Student: The starting design is a nanobody against a transglutaminase-like domain-containing protein from an Alphaproteobacteria bacterium.

Target: MPVQPTIGRMSLSEAQAYLNGGLVGLDVFQLREGVPPISEALRSGRLRYERRDEEEHWKNIREIWADGFGDCEDLASAIAAELIFFRGHRAELRLFRVRPGLVHAVAVDLTTGEVYDPSRTGGMGAP

Nanobody: EVQLVESGGGLVQAGGSLRLSCAASGFTLSSYMTTWYRQAPGKEREWVAAITSDGRLNYADSVKGRFTISRDNSKNTVYLQMNSLKPEDTAVYYCNVLYLSEDSGPKKYWGQGTQVTVSS

A model of the two together, with the target as the first chain:
Amino acid sequence: MPVQPTIGRMSLSEAQAYLNGGLVGLDVFQLREGVPPISEALRSGRLRYERRDEEEHWKNIREIWADGFGDCEDLASAIAAELIFFRGHRAELRLFRVRPGLVHAVAVDLTTGEVYDPSRTGGMGAP
Amino acid sequence: EVQLVESGGGLVQAGGSLRLSCAASGFTLSSYMTTWYRQAPGKEREWVAAITSDGRLNYADSVKGRFTISRDNSKNTVYLQMNSLKPEDTAVYYCNVLYLSEDSGPKKYWGQGTQVTVSS
């Protein structure tokens, strides 16, 4: 398993850059290898969004399937990767602060302007 | 106050043309991605076309070659030129601006819509 940096030592912008350059790229690679996309499974409830309370490990798509859930960074990275791989769109993960101590992640389709919020099953749509 | 106002809709015969306008107030349109969507009764909202802040143009396959999106920065307005209109283009057309902020996350600002009706 590749070593992930300590999130607490990065700014929000640095974490966003790292996730887009690292995790999204790994997810694209796994989709190319035939790992199933997660968007439909997330809509159907086969895979779930779960917020974590402790130190986090950012899951790639294989790990999301193995565990049956991911948090917002995991799922937004996977959705961005699906937009890139299956649609050929420009896409990325975006981080933002909901309130002090709470960060959220969404996938943004930079070709169409669509926003996919993994905490809202079916509400924002999926690729 | 941020506002988007669509205009230029109406009734037109198949094969005809219309130009829709999306005029912005309270912010500068050219700093953001502007998108046209449409929604026919009983159907899901459908993405139509987009112009990015740096001027890239993207179109849905169903309208490519018939519709053209453009921006006039001096009028703070985005246009959708619709040619060779078909009955299936009948819908309420909405413009939308995507605002991306490091501090508040993505926000989408919508207009009220303008009706386009294409008669056969």

How does it sit?

Tutor: Structures and binding verdicts here are all computed, not measured. Numbering is sequential along each chain, not by an antibody scheme.

The binder covers target strands and a loop. Its CDR1 Met33 lies along target Leu110 to Gly113, while framework Trp47 and Tyr37 hydrogen-bond to the target's Thr112 backbone and Glu114, respectively. In CDR3, Leu98, Leu100 and Pro106 rest on the strands, and Lys108 forms a salt bridge with target Glu114. CDR2's Arg56 sits near target Arg90.

Student: What does Leu100Phe + Ser101Asp + Pro106Leu do in CDR3?

Tutor: It is expected to hurt badly, and no reliable pose emerges. Leu100 originally rests on target Arg94 and Val108, and Pro106 on target Phe96, Val106 and Val115; Ser101 has no steady partner. Larger side chains may not fit there, though no single change can be blamed.

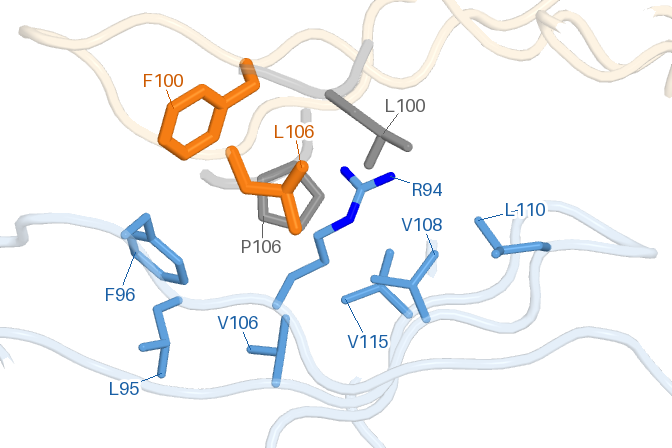
Pro106Leu and Leu100Phe beside target Arg94, Phe96 and Val108, with old side chains gray, new ones orange and target residues blue. In every panel, a dashed line is a polar contact in that particular model; the description keeps to bonds found in a majority of the models.

Student: And Met33Ile + Ser101Thr + Gly105Pro?

Tutor: This outperforms the start in silico and becomes the incumbent. Ile33 keeps target Leu110 and Gly113 from methionine's broader footprint, and Thr101 grazes target Arg94. Pro105 settles against target Phe96, which glycine only brushed, and may also stiffen CDR3. Binder Asp54 gains a salt bridge with target Arg90. The credit is shared.

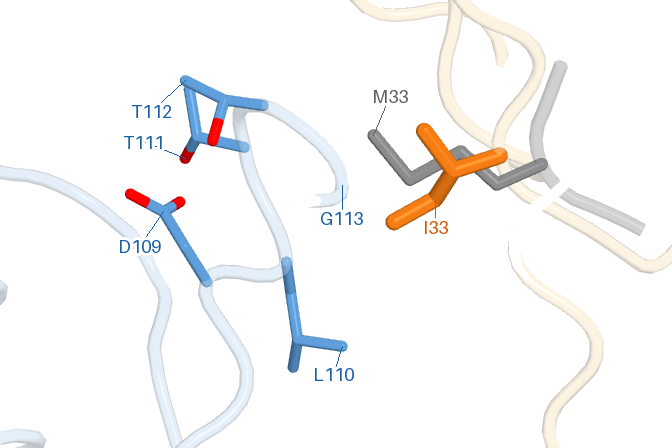
Met33Ile beside the target stretch from Asp109 to Gly113.

Student: What about Leu29Ser + Arg56Ser + Tyr99Ile?

Tutor: The combination is expected to help, and it takes over as incumbent. Arg56 put a positive charge against target Arg90; Ser56 hydrogen-bonds to it instead, plausibly relieving repulsion. Binder positions 29 and 99 make no steady contact before or after. Meanwhile, binder Glu102 now lies against target Leu12 and engages target Arg97 through a salt bridge and a backbone hydrogen bond.

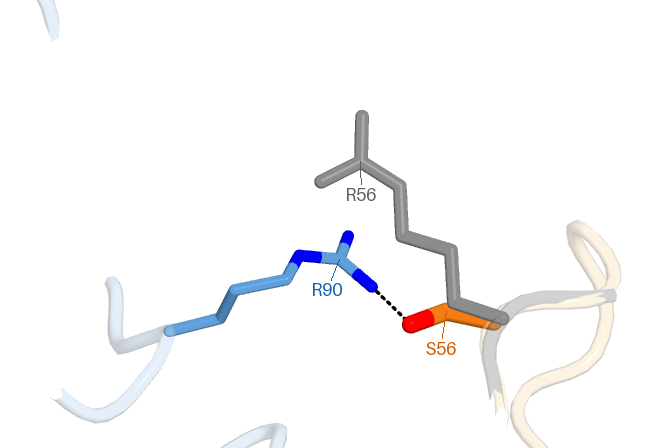
Arg56Ser beside target Arg90, with the old binder overlaid on the new pose.

Student: How does Leu98Tyr + Glu102Asn + Lys108Arg fare?

Tutor: It underperforms severely in silico, with no trustworthy placement. Asn102 lacks the charge that pairs with target Arg97, and Tyr98 may crowd leucine's spot on target Gly113 and Val115. Arg108 keeps the charge that suits target Glu114, but its own effect is unknown.

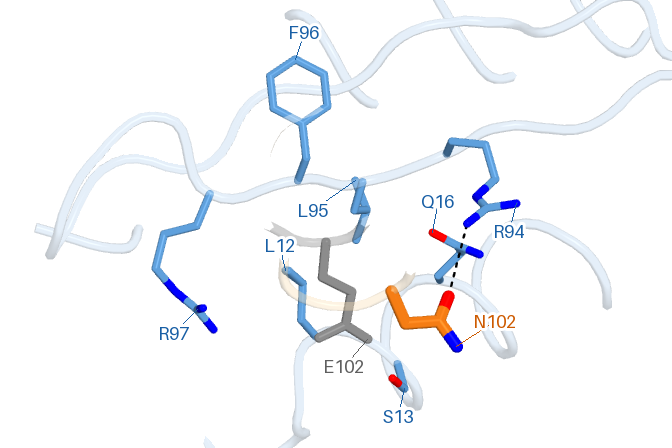
Glu102Asn near target Leu12, Ser13 and Arg97.

Student: Suppose we take Ile33His + Leu57Ile + Leu100Ile.

Tutor: Expect it to hurt greatly; the model cannot settle on a pose. Histidine brings a polar ring to isoleucine's contact with target Leu110, and Ile100 branches closer to the backbone than leucine, perhaps fitting target Val108 poorly. Binder Leu57 has no steady contact to lose.

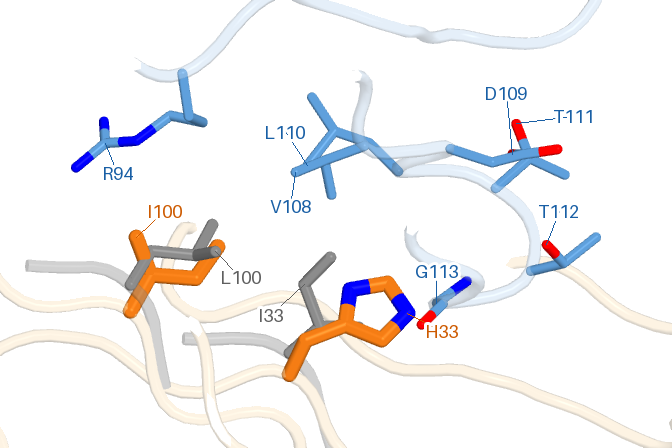
Ile33His and Leu100Ile near target Arg94, Val108 and Leu110.

Student: Asp103Tyr + Pro105Met + Pro106Leu?

Tutor: That falls far behind, underperforming in silico with no dependable pose. It removes Asp103's salt bridge to target Arg97 and both prolines lying on target Phe96. Proline restricts the backbone, so the loop may lose its shape along with those contacts.

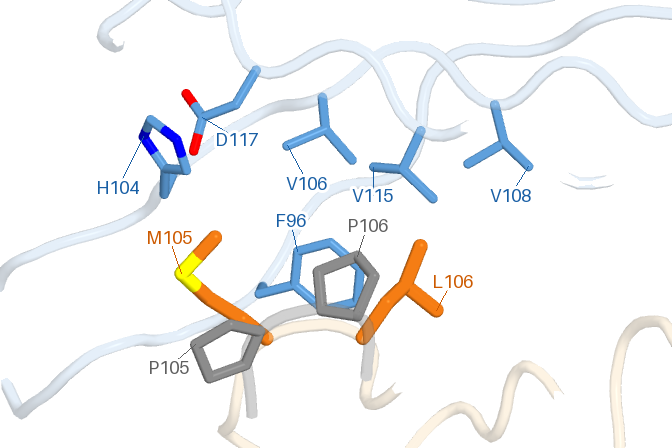
Pro106Leu and Pro105Met near target Phe96, Val106 and Val115.

Student: What happens with Ser56Glu + Leu98Gln + Glu102Tyr?

Tutor: It is expected to hurt heavily, leaving the placement uncertain. Glu56 could in principle pair with target Arg90, but Gln98 puts a polar group where leucine meets target Val115. Tyr102 also gives up the charge facing target Arg97, and may disturb glutamate's hydrogen bond to target Ser13.

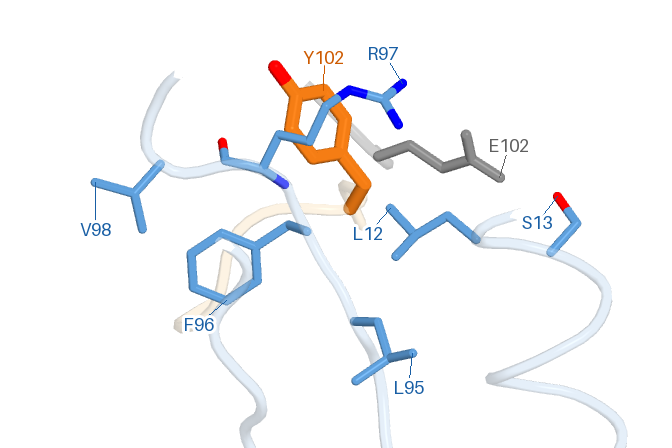
Glu102Tyr near target Leu12, Ser13 and Arg97, with the variant overlaid on the earlier design's pose.

Student: And Ile33Met + Ser53Pro + Leu100Ile?

Tutor: This underperforms the incumbent in silico. Met33 touches the same target residues as isoleucine, and binder position 53 stays without a steady partner. Ile100 keeps target Arg94 but loses Val108, suggesting that leucine's shape matters. The hydrogen bond to the target's Thr112 backbone passes from binder Trp47 to Tyr37.

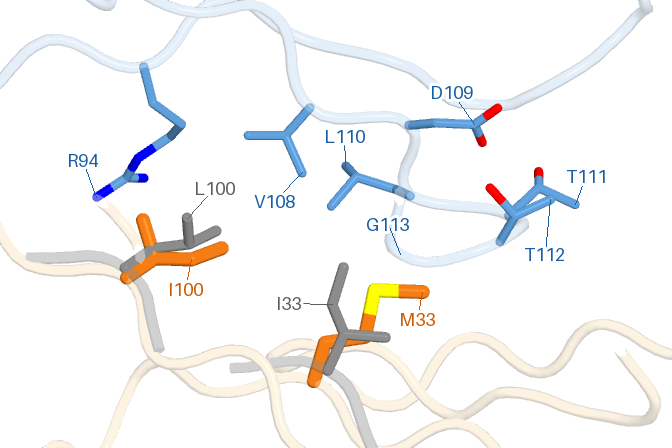
Ile33Met and Leu100Ile near target Arg94, Val108 and Leu110.

Student: How about Ser31Arg + Pro105Gly + Pro106Ile?

Tutor: It is expected to hurt. The pose shifts, and Arg31 gains a salt bridge with target Glu92 but sits near the positive Arg94. Gly105 and Ile106 contact that arginine and leave target Phe96. Binder Ser56 loses target Arg90, and Leu100 loses target Val108. The prolines may be what holds CDR3 in register.

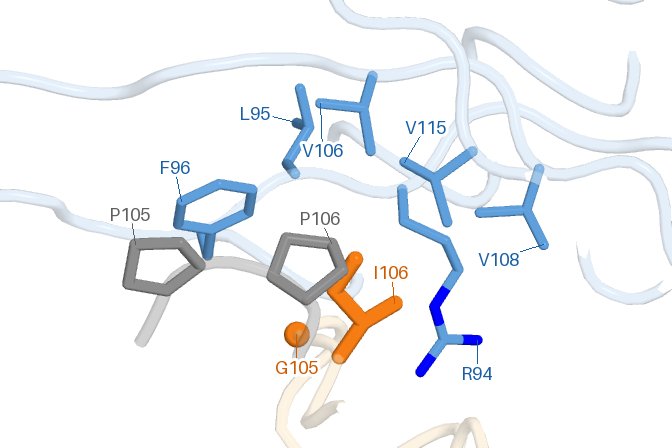
Pro106Ile and Pro105Gly near target Arg94, Phe96 and Val115.

Student: What of Ile33His + Thr35Gln + Pro106Tyr?

Tutor: In silico it underperforms by a wide margin, with no credible pose. Histidine again replaces a nonpolar contact with target Leu110, and Gln35 adds length where threonine skims target Thr112 and Gly113. Tyrosine may overfill proline's place among target Phe96, Val106 and Val115.

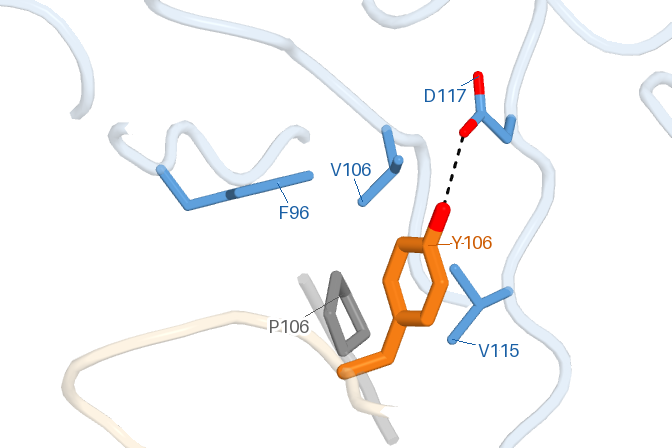
Pro106Tyr beside target Phe96, Val106 and Val115.

Student: Consider Thr52Ile + Ser56Arg + Ser104Phe.

Tutor: It underperforms in silico. Ile52 does press against target Leu110, and Phe104 against target Phe96, Val98 and His104, where the old residues made glancing contact at most. But Arg56 again faces target Arg90, binder Asp54 loses its salt bridge there, and Glu102 lets go of target Ser13. Those costs may outweigh the added packing.

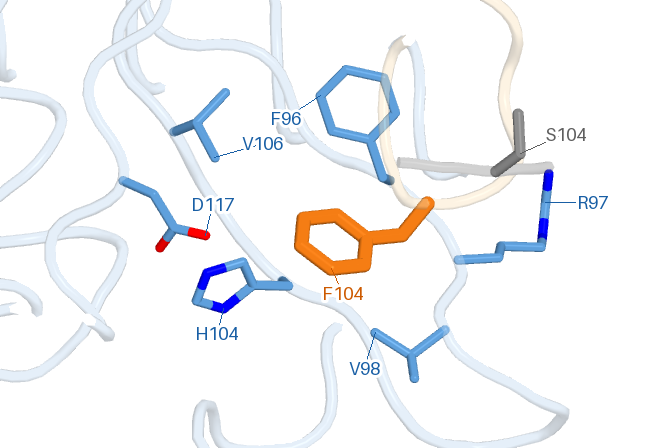
Ser104Phe beside target Phe96, Arg97, Val98 and His104.

Student: And Thr52Ile + Leu100Lys + Thr101Ala?

Tutor: The set is expected to hurt sharply, and yields no convincing pose. Lys100 would bring a positive charge to leucine's site beside target Arg94 and Val108, a plausible mismatch. The two binder threonines being replaced only brush the target.

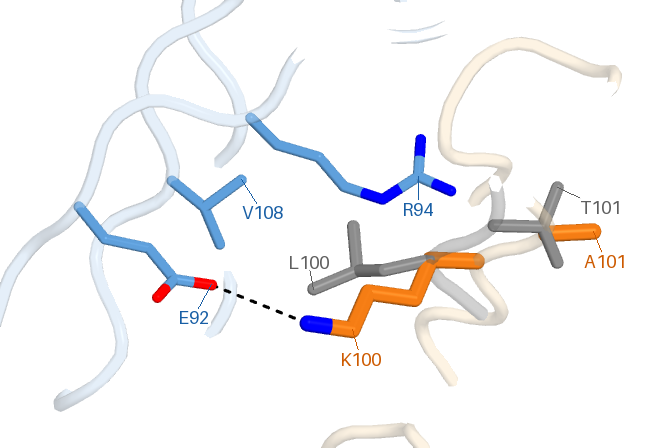
Leu100Lys and Thr101Ala near target Glu92, Arg94 and Val108.

Student: What does Leu100Gln + Thr101Ser + Pro106Val give?

Tutor: It underperforms drastically in silico, again without a reliable pose. Glutamine is neutral but polar, so it may suit target Val108 poorly. Valine is nonpolar but lacks the ring that proline sets against target Phe96. Ser101 alters only a light contact.

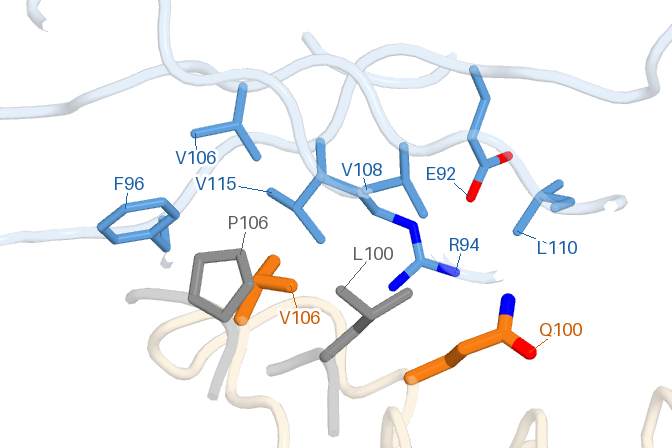
Pro106Val and Leu100Gln near target Arg94, Phe96, Val108 and Val115.

Student: How does Ile33Ala + Ala50Ile + Leu100Ala compare?

Tutor: It is expected to hurt a great deal. Ala33 loses steady contact with the target, and Ala100 reaches target Arg94 but not Val108. Binder Leu98 and Pro106 also lose target Gly113 and Val115, respectively. Ile50 now meets target Thr111 and Thr112, and binder Tyr32 reaches target Glu92, Val108 and Leu110, apparently without making up the loss.

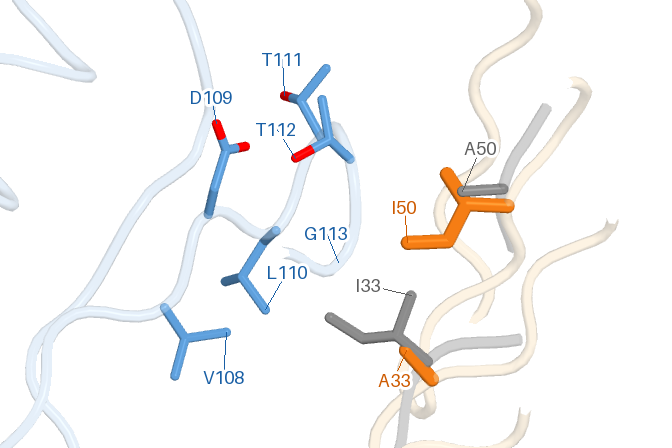
Ala50Ile and Ile33Ala along target Val108 to Gly113.

Student: And Ser31Tyr + Tyr32Thr + Thr101Ser?

Tutor: This outperforms the incumbent in silico and replaces it. Tyr31 brushes target Arg90, Arg94 and Leu110, where serine grazed only Arg94. Binder position 32 has no steady partner either way, and Ser101 lightly touches target Leu95 and Phe96. Such faint contacts do not explain the gain.

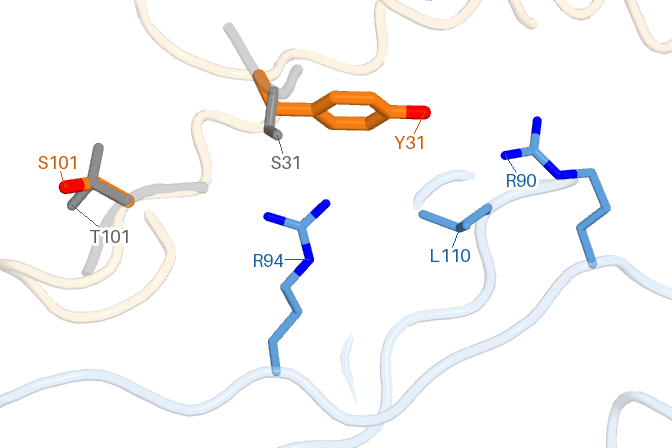
Ser31Tyr and Thr101Ser with target Arg90, Arg94 and Leu110.

Student: Which design comes out best overall?

Tutor: That one, which far outperforms the start in silico and has a confidently predicted interface. It carries Leu29Ser + Ser31Tyr + Tyr32Thr + Met33Ile + Arg56Ser + Tyr99Ile + Gly105Pro, with position 101 back at serine.

Its sequence: EVQLVESGGGLVQAGGSLRLSCAASGFTSSYTITTWYRQAPGKEREWVAAITSDGSLNYADSVKGRFTISRDNSKNTVYLQMNSLKPEDTAVYYCNVLILSEDSPPKKYWGQGTQVTVSS

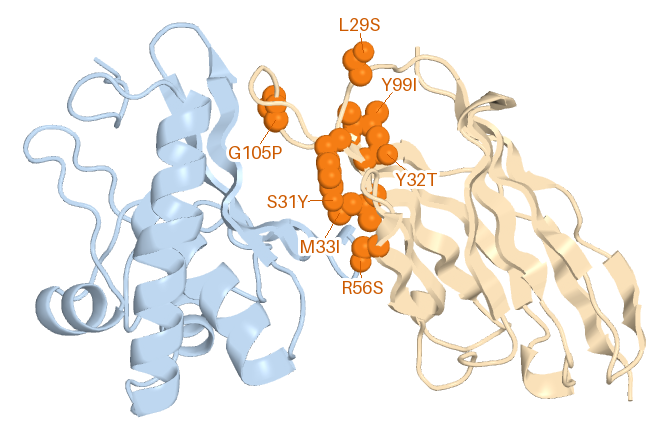
The whole final complex, target pale blue and binder pale orange, with side chains that differ from the start as orange spheres.

Student: So what does this target want from a binder?

Tutor: The predictions favor well-fitted nonpolar side chains: Ile33 on target Leu110, Leu98 on target Gly113 and Val115, Leu100 across target Arg94 and Val108, and Pro105 and Pro106 on target Phe96.

Around these, they favor complementary polar groups: Asp54 and a small, neutral Ser56 at target Arg90, acidic Glu102 and Asp103 at target Arg97, and Lys108 and Tyr37 at target Glu114. Binder Trp47 and Asn58 cover target Thr112 and Thr111.

They argue against positive charge beside target Arg90 or Arg94, polar or tiny residues at the nonpolar contacts, and replacing binder Leu100 or Pro106, since every design that does so underperforms in silico. Because the changes come in groups, each preference remains an inference.